Side-chain changes in a nanobody designed against a sigma-70 ECF-like domain

The starting design is a 118-residue nanobody whose three CDR loops rest on a largely helical surface of its target, an RNA polymerase sigma-70 ECF-like HTH domain-containing protein from an Acidobacteriota bacterium. Nothing here is measured: structures and effects on binding are all computed.

Target sequence: MRIKGERLGLDEARAVAVGPFDQLLALDEALQQLEEKAPRLSRIVELRFFGDLSEEETGEVLGISVRTVKRDWSVAKAWLYQQIK

Starting nanobody: QVQLVETGGGLVQAGGSLRLSCATSGFTFFVYEQGWYRQAPGKERELVASIDVNGKIKYADSVKGRFTISRDNAKNTISLEMNSLKPDDTAVYYCNIKLVTGDEEENWGQGTQVTVSS

Predicted starting complex, target first:
């Protein structure tokens, strides 16, 4: 179980995503796998999606370029989408 | 660990065609770019064609209109269809895959020789 903020973000995703319970479980599992297997991608998801940071702010926090933030965000989204659908 | 195996190289006469295939196996997630590079004797390795995570394709100017890159995610394969081959296309062709896990990683196959005779 992640810290309180991570859990609240998952609950908010459930409220926004009008989908079956199985998709919410798949998302939670996918986020846990992402954190374990691709830490930088997990941090980008955390900052961009859950933290609502801009690409510029995310790059500043992580010490990477905006172009790299955009690319890594695309990779993370593509992977998460495949895990959930 | 990612493993890349190229096939399809060989000897062909100018004007001919070849199709290269690259089978990828192992950890093939978090890929941000895949492609083909080539290296002729005495030259540096150069990009031939690539596909990024969004499906955007790039070609070297010297091969545009003659080469076509494609990707089959279900089979973990990328291919390069090479038409209207010229002697200048003679090189070792390498498959490349670029990943992001903790840090950026890229992996190369051992290469396959393409020889175009005049």
């Amino acid at each position: 179980m992640r810290i309180k903020g991570e859990r609240l973000g998952l609950d908010e995703a459930r409220a926004v995503a009008v989908g079956p319970f199985d998709q919410l479980l798949a998302l939670d599992e996918a986020l846990q796998q992402l954190e374990e297997k691709a830490p930088r991608l997990s941090r980008i998801v955390e900052l961009r999606f859950f933290g609502d940071l801009s690409e510029e702010e995310t790059g500043e926090v992580l010490g990477i370029s905006v172009r790299t933030v955009k690319r890594d965000w695309s990779v993370a989204k593509a992977w998460l989408y495949q895990q959930i659908k | 660990q990612v493993q890349l195996v190229e096939t399809g190289g060989g000897l062909v006469q100018a004007g001919g065609s070849l199709r290269l295939s690259c089978a990828t196996s192992g950890f093939t997630f978090f890929v941000y770019e895949q492609g083909w590079y080539r290296q002729a004797p005495g030259k540096e390795r150069e990009l031939v064609a690539s596909i990024d995570v969004n499906g955007k394709i790039k070609y070297a100017d010297s091969v545009k209109g003659r080469f076509t890159i494609s990707r089959d995610n279900a089979k973990n394969t990328i291919s390069l269809e090479m038409n209207s081959l010229k002697p200048d296309d003679t090189a070792v062709y390498y498959c490349n895959i670029k990943l992001v896990t903790g840090d950026e990683e890229e992996n190369w196959g051992q290469g396959t020789q393409v020889t175009v005779s005049s």

Residues are numbered sequentially along each chain, not by an antibody scheme. In CDR1, F30 sits among target L34, K37, A38, L41 and W79, while F29 leans on target W79 and Y32 on target R71. V53 of CDR2 meets target S74 and V75. In CDR3, V100 touches target L41, and E104 pairs with target R40 and R71. Each trial changes the nanobody and is compared with the best design so far, called the parent sequence.

Trial 1 makes Q34R in CDR1, where the glutamine has no lasting contact with the target. Predicted affinity is lower. The variant has no reliable binding pose, so contacts cannot explain the loss.

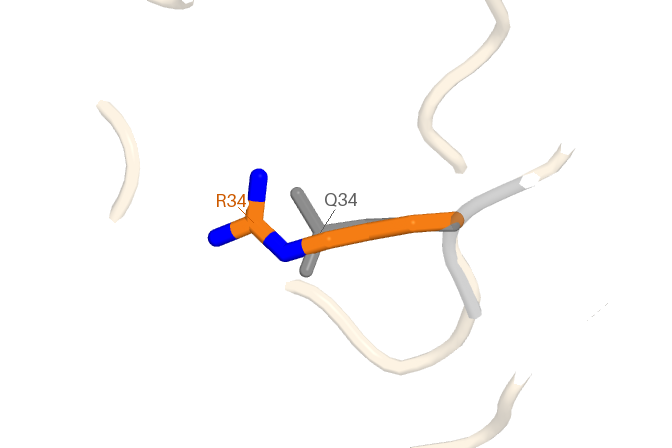
Q34R, with no target residue near enough to draw; close-ups show the old side chain in gray, the new in orange and target residues in blue. Dashes in these pictures mark polar contacts in a single prediction; the text counts only contacts that most of the models share.

Trial 2 combines F29D and E104L, replacing the ring on target W79 and the glutamate bridging target R40 and R71. The calculation favors the pair, which becomes the parent sequence. D29 stays against target W79, hydrogen-bonds to it and forms a salt bridge with target K37. L104 lies on target R71. Binder F30 and Y32 now reach target V75, and V100 trades target L41 for R71. A carboxylate plausibly suits the neighboring lysine and indole NH, while leucine can cover an arginine's aliphatic stem, but neither change is tested alone.

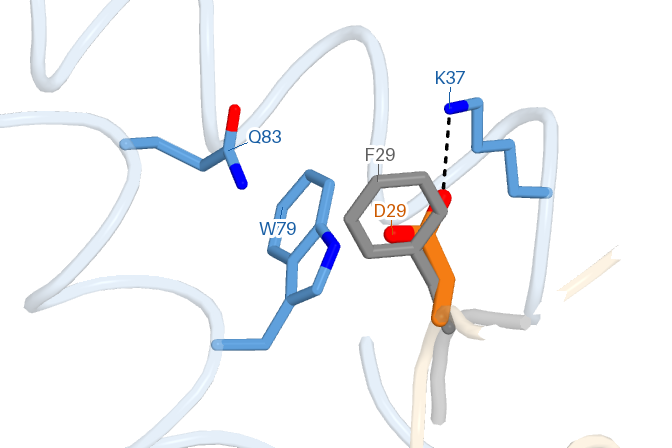
F29D beside target K37, W79 and Q83.

Trial 3 makes D29F, F30G and L104D. The old residues hold, respectively, target K37 and W79, the hydrophobic patch around target L41, and target R71. Predicted binding is far weaker, and the model cannot place the nanobody with confidence. Glycine would leave the patch uncovered, although the polar bonds of D29 and the nonpolar surface of L104 disappear too.

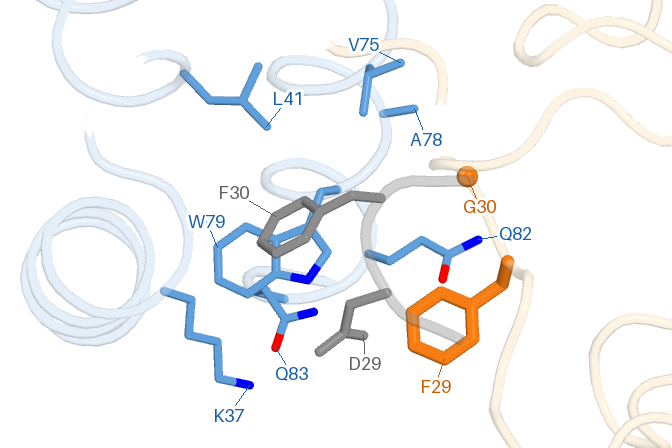
F30G and D29F, overlaid on the parent pose, near target K37, L41, V75 and W79.

In trial 4, F30R alone replaces the ring surrounded by target L34, K37, A38, L41, V75 and W79. The change is expected to reduce affinity greatly. No dependable pose remains. The likely cost is the loss of aromatic packing, compounded by a positive charge in a greasy site beside a lysine.

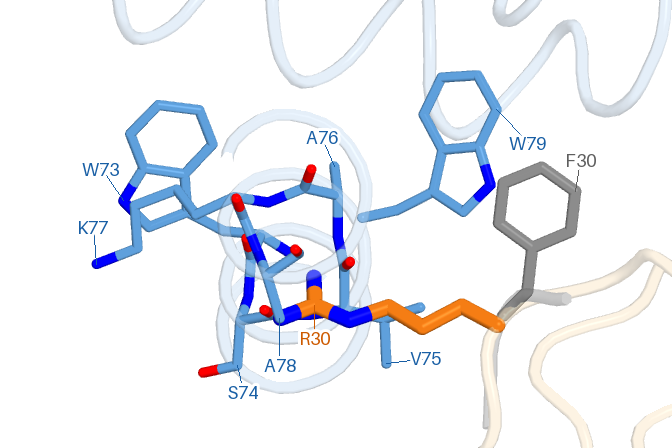
F30R, overlaid on the parent pose, near target V75, A78 and W79.

Trial 5 introduces V53H, V100D and G102Y. In the parent, V53 touches target S74 and V75, V100 touches target R71 and V75, and the G102 backbone hydrogen-bonds to target R40. By the model, this variant is much less likely to bind, and its placement is uncertain. Two small hydrophobic contacts turn polar and a flexible loop residue gains a ring; any of these could be responsible.

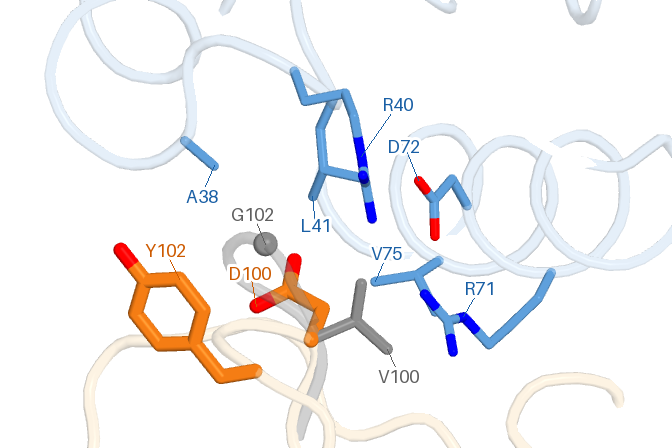
G102Y and V100D, overlaid on the parent pose, near target R40, L41, R71 and V75.

Trial 6 joins D29F and F30S, at the CDR1 positions that grip target K37 and W79, with T101S, at a CDR3 position that grazes target A38. Predicted affinity is far lower, with no settled pose. Serine is probably too small and polar to stand in for F30, though the other changes may contribute.

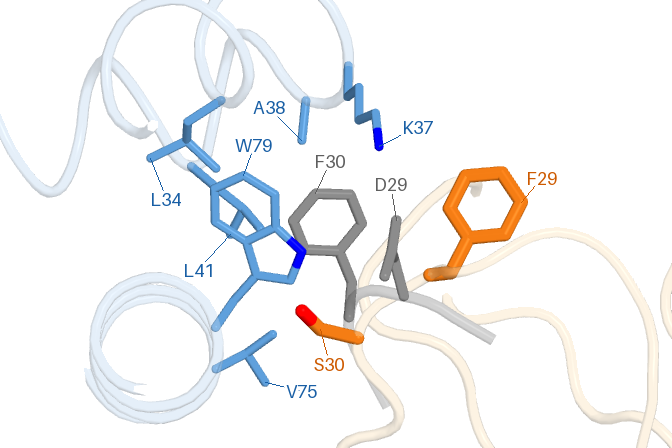
F30S and D29F, overlaid on the parent pose, near target L34, K37, L41 and W79.

Trial 7 pairs D29F with G102D, altering the partner of target K37 and W79 and the glycine bonded to target R40. The calculation disfavors it. F29 rests on target K37 without the aspartate's polar bonds, and D102 keeps the backbone bond but gains no salt bridge. Binder F30 loses target V75, while V100 regains target L41. The lost bonds suggest that aspartate matters at position 29, but a cost from D102 is not excluded.

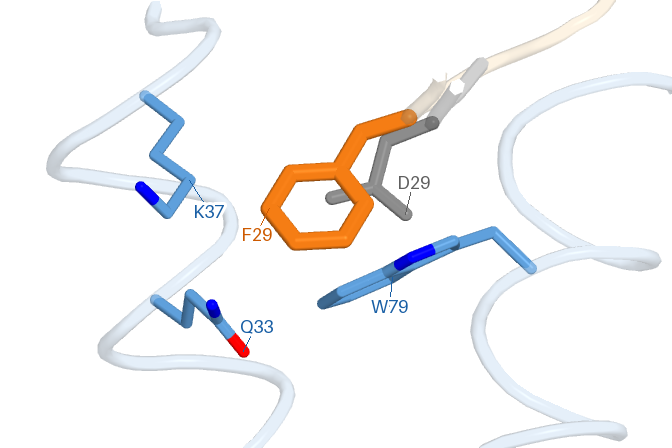
D29F beside target Q33, K37 and W79.

Trial 8 makes D29I, F30I and V53L, placing new aliphatic side chains at the CDR1 contacts around target K37 and W79 and the CDR2 contact with target S74 and V75. Predicted binding is much weaker, and no convincing pose emerges. Hydrophobicity alone seems insufficient; shape and polar pairing probably count as well.

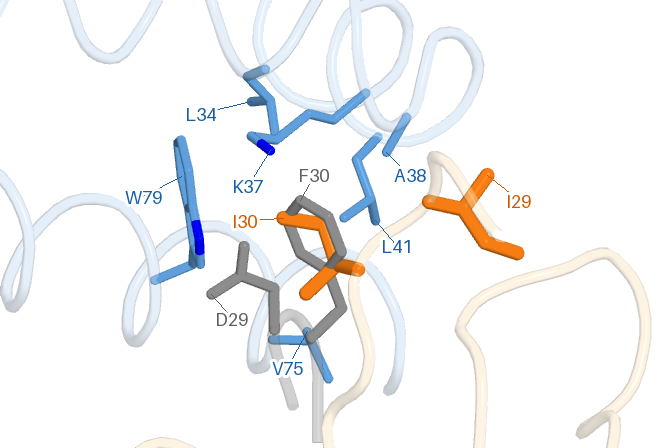
F30I and D29I near target L34, K37, L41 and W79.

Trial 9 makes T28I at a CDR1 position with no persistent target contact. Predicted affinity is higher, and the change joins the parent sequence. I28 makes no steady contact either, so the interface does not explain the gain. An effect on the loop that presents D29 and F30 is possible.

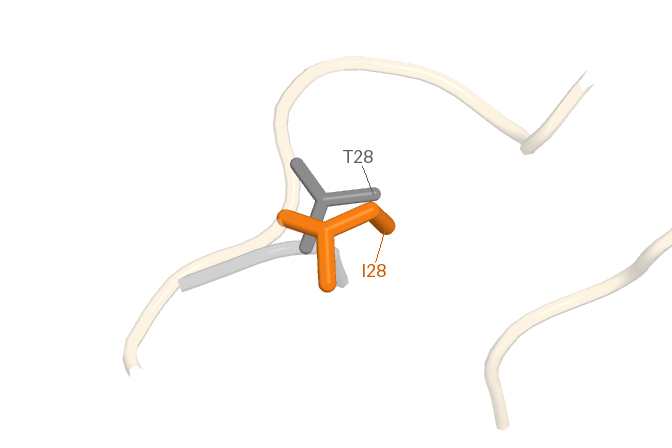
T28I, with no target residue near enough to draw.

Trial 10 combines V53Q and L104S, replacing the valine on target S74 and V75 and the leucine on target R71. The pair is strongly disfavored by the calculation. Q53 keeps the valine's contacts and adds hydrogen bonds to target S74 and the backbone of target R71, but S104 only brushes target R40. Binder Y32 loses target V75, V100 loses target R71, and G102 loses its bond to target R40. The new bonds apparently do not repay this wider loosening.

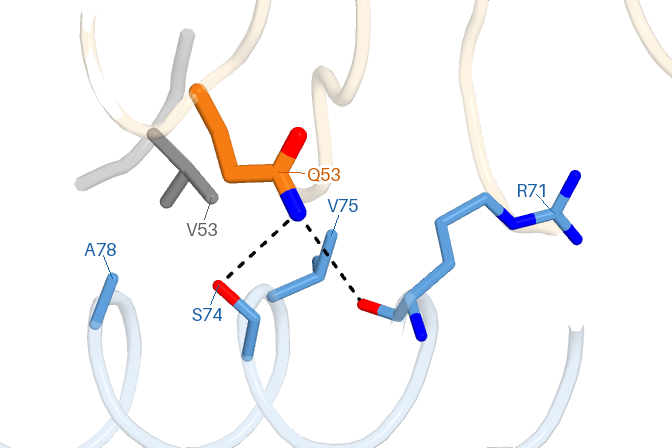
V53Q beside target R71, S74, V75 and A78.

Trial 11 makes F30Y, D103I and L104I. F30 occupies the hydrophobic patch, D103 forms a salt bridge with target R40, and L104 covers target R71. The model finds binding far less likely and offers no reliable pose. A buried hydroxyl, a missing salt bridge and altered branching at 104 are all possible causes.

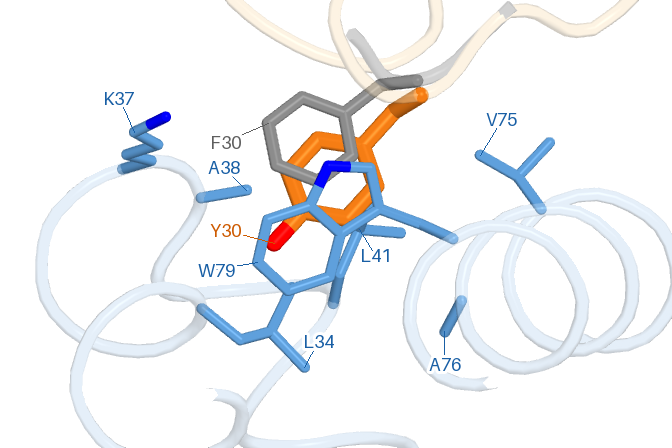
F30Y, overlaid on the parent pose, among target L34, A38, L41, V75 and W79.

Trial 12 couples V53Q with L104F, again changing the contacts with target S74, V75 and R71. Predicted affinity is much lower. Q53 keeps its neighbors, hydrogen-bonds to target S74 and reaches target A78, while F104 stays on target R71. These contacts do not account for the loss.

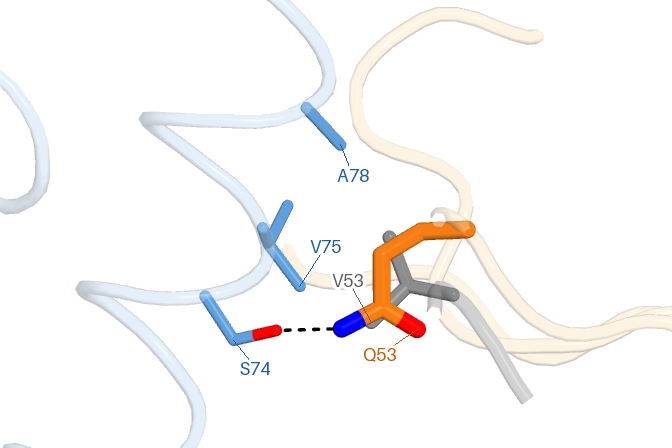
V53Q beside target S74, V75 and A78.

Trial 13 makes D29S and V31L in CDR1, where D29 bonds to target K37 and W79 and V31 lightly touches target V75. Together they are expected to reduce affinity sharply, and the pose becomes uncertain. Serine cannot supply the salt bridge, and leucine may crowd the loop.

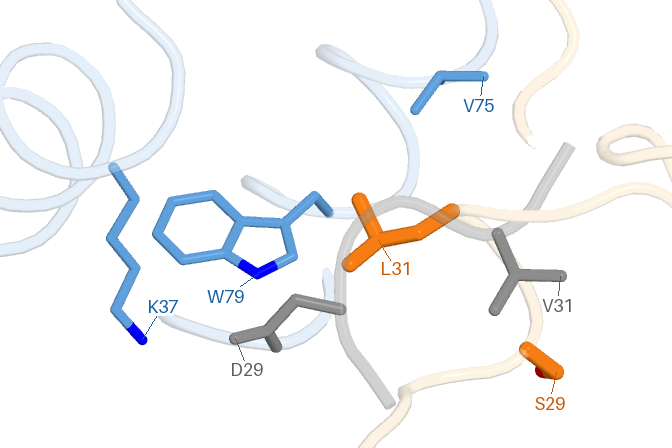
D29S and V31L, overlaid on the parent pose, near target K37, V75 and W79.

Trial 14 introduces V31M, G102L and L104Q, at residues that respectively graze target V75, bond to target R40 and lie on target R71. Predicted binding is far weaker, with no trustworthy placement. Added bulk at 31 or 102 may distort the loops, or glutamine may cover the arginine poorly; the trial cannot separate these.

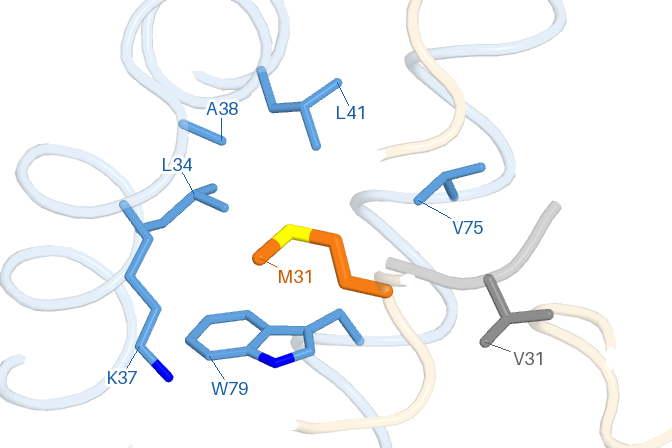
V31M near target K37, L41, V75 and W79.

Trial 15 makes Y32A, L99I and T101N. Y32 lies against target R71 and V75; in CDR3, L99 has no steady contact and T101 skims target K37 and A38. This set is expected to enhance affinity, and all three changes enter the parent sequence. A32 still touches target R71, while I99 and N101 make no lasting contact. Binder F27 now meets target W79 and Q82, and V100 shifts from target R71 to L41. Removing the tyrosine may let CDR1 settle differently, but no one change can take the credit.

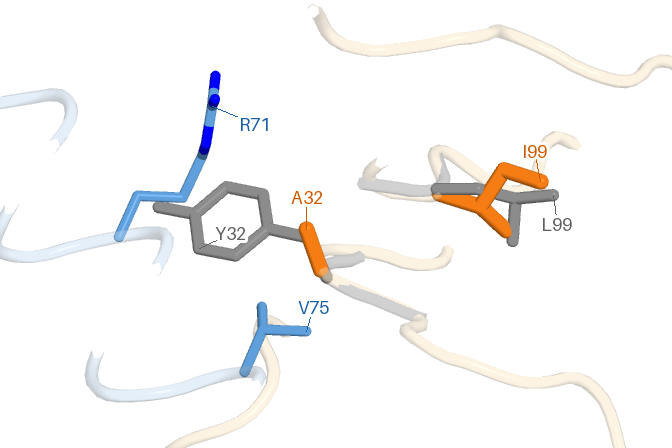
Y32A and L99I with target R71 and V75.

Trial 16 pairs G102I with L104N, replacing the glycine bonded to target R40 and the leucine on target R71. The calculation disfavors it heavily. I102 touches target P39 instead of making the backbone bond, N104 hydrogen-bonds to target R40, and binder F27 leaves target W79 and Q82. A rearranged CDR3 may shift the whole nanobody.

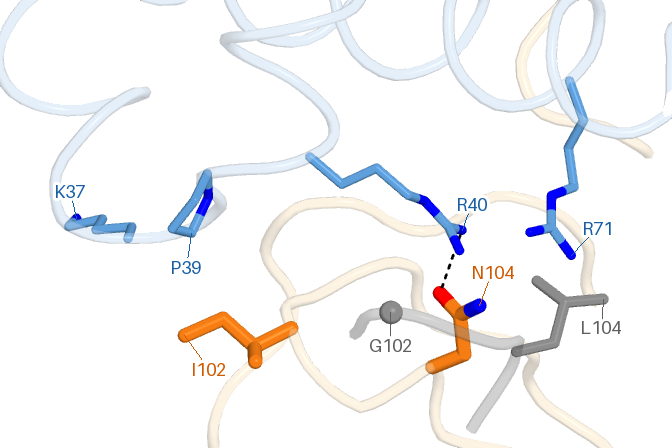
G102I and L104N with target K37, P39, R40 and R71.

In trial 17, L104F alone replaces the leucine on target R71. Predicted affinity is far lower. F104 still contacts that arginine and V100 joins it, but binder F27 loses target W79. The larger ring may tilt the nanobody at the expense of CDR1. It could also explain trial 12, leaving the effect of V53Q itself unresolved.

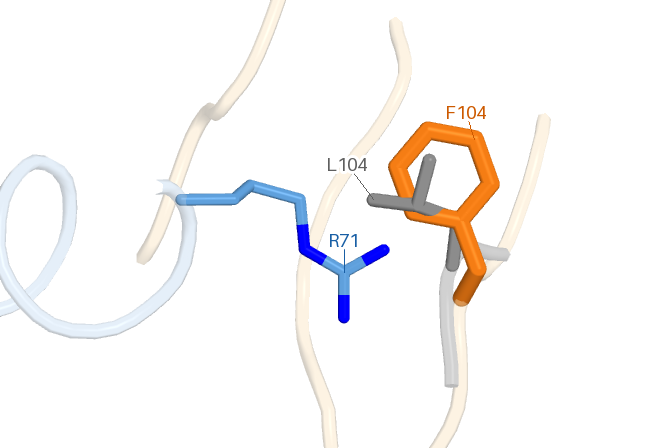
L104F beside target R71.

Trial 18 makes D29Y, G102K and L104W, changing the partners of target K37 and W79, target R40 and target R71 respectively. The variant is much less likely to bind, by the model, and has no well-defined pose. It removes a salt bridge, brings a positive charge near an arginine and enlarges position 104, each a plausible penalty.

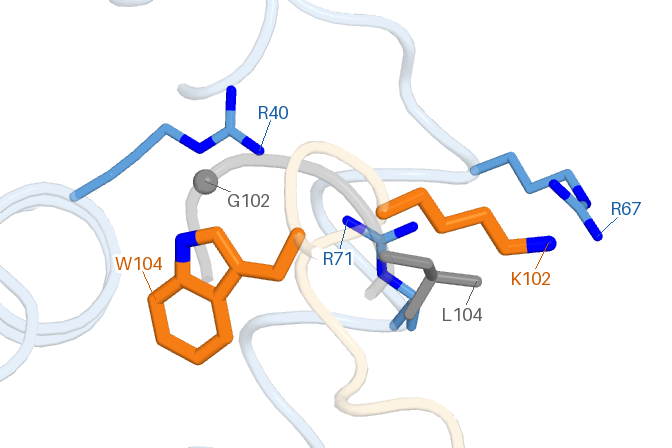
L104W and G102K, overlaid on the parent pose, near target R40, R67 and R71.

The best design is that of trial 15, carrying T28I, F29D, Y32A, L99I, T101N and E104L. Its predicted binding is far stronger than that of the starting design, and its interface is modelled with confidence.

Final nanobody: QVQLVETGGGLVQAGGSLRLSCATSGFIDFVAEQGWYRQAPGKERELVASIDVNGKIKYADSVKGRFTISRDNAKNTISLEMNSLKPDDTAVYYCNIKIVNGDLEENWGQGTQVTVSS

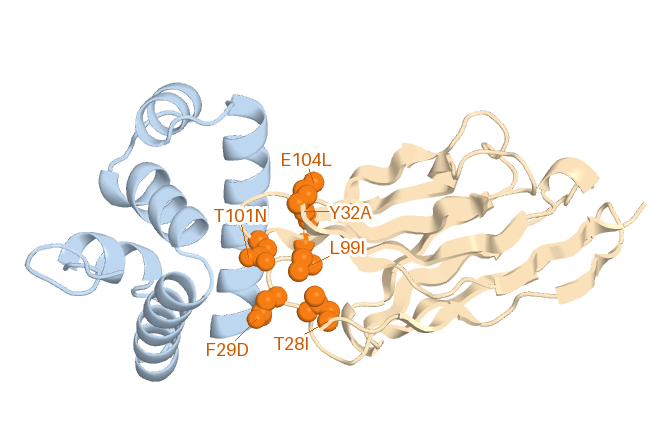
The final complex, with the target pale blue, the nanobody pale orange and side chains that differ from the start as orange spheres.

Against this target, the predictions favor phenylalanine at binder position 30, seated in the patch lined by target L34, L41, V75 and W79, and aspartate at 29 to engage target K37 and W79. Binder F27 extends this contact to target Q82. Compact nonpolar residues, A32, V53, V100 and L104, cover the surface around target L41, R71 and V75, while binder N54 hydrogen-bonds to target S74 and the G102 backbone to target R40. Isoleucine at 28 is favored without steady contact.

The clearest changes to avoid, each disfavored alone, are arginine at binder positions 30 or 34 and phenylalanine at 104. Replacing D29, V53 or G102, enlarging V31, and the other substitutions tried for F30 and L104 are disfavored too, though only tested in combination. Overall, the predictions favor a close fit around the aromatic anchor, with a well-placed carboxylate beside it, over added bulk or simply more polar bonds.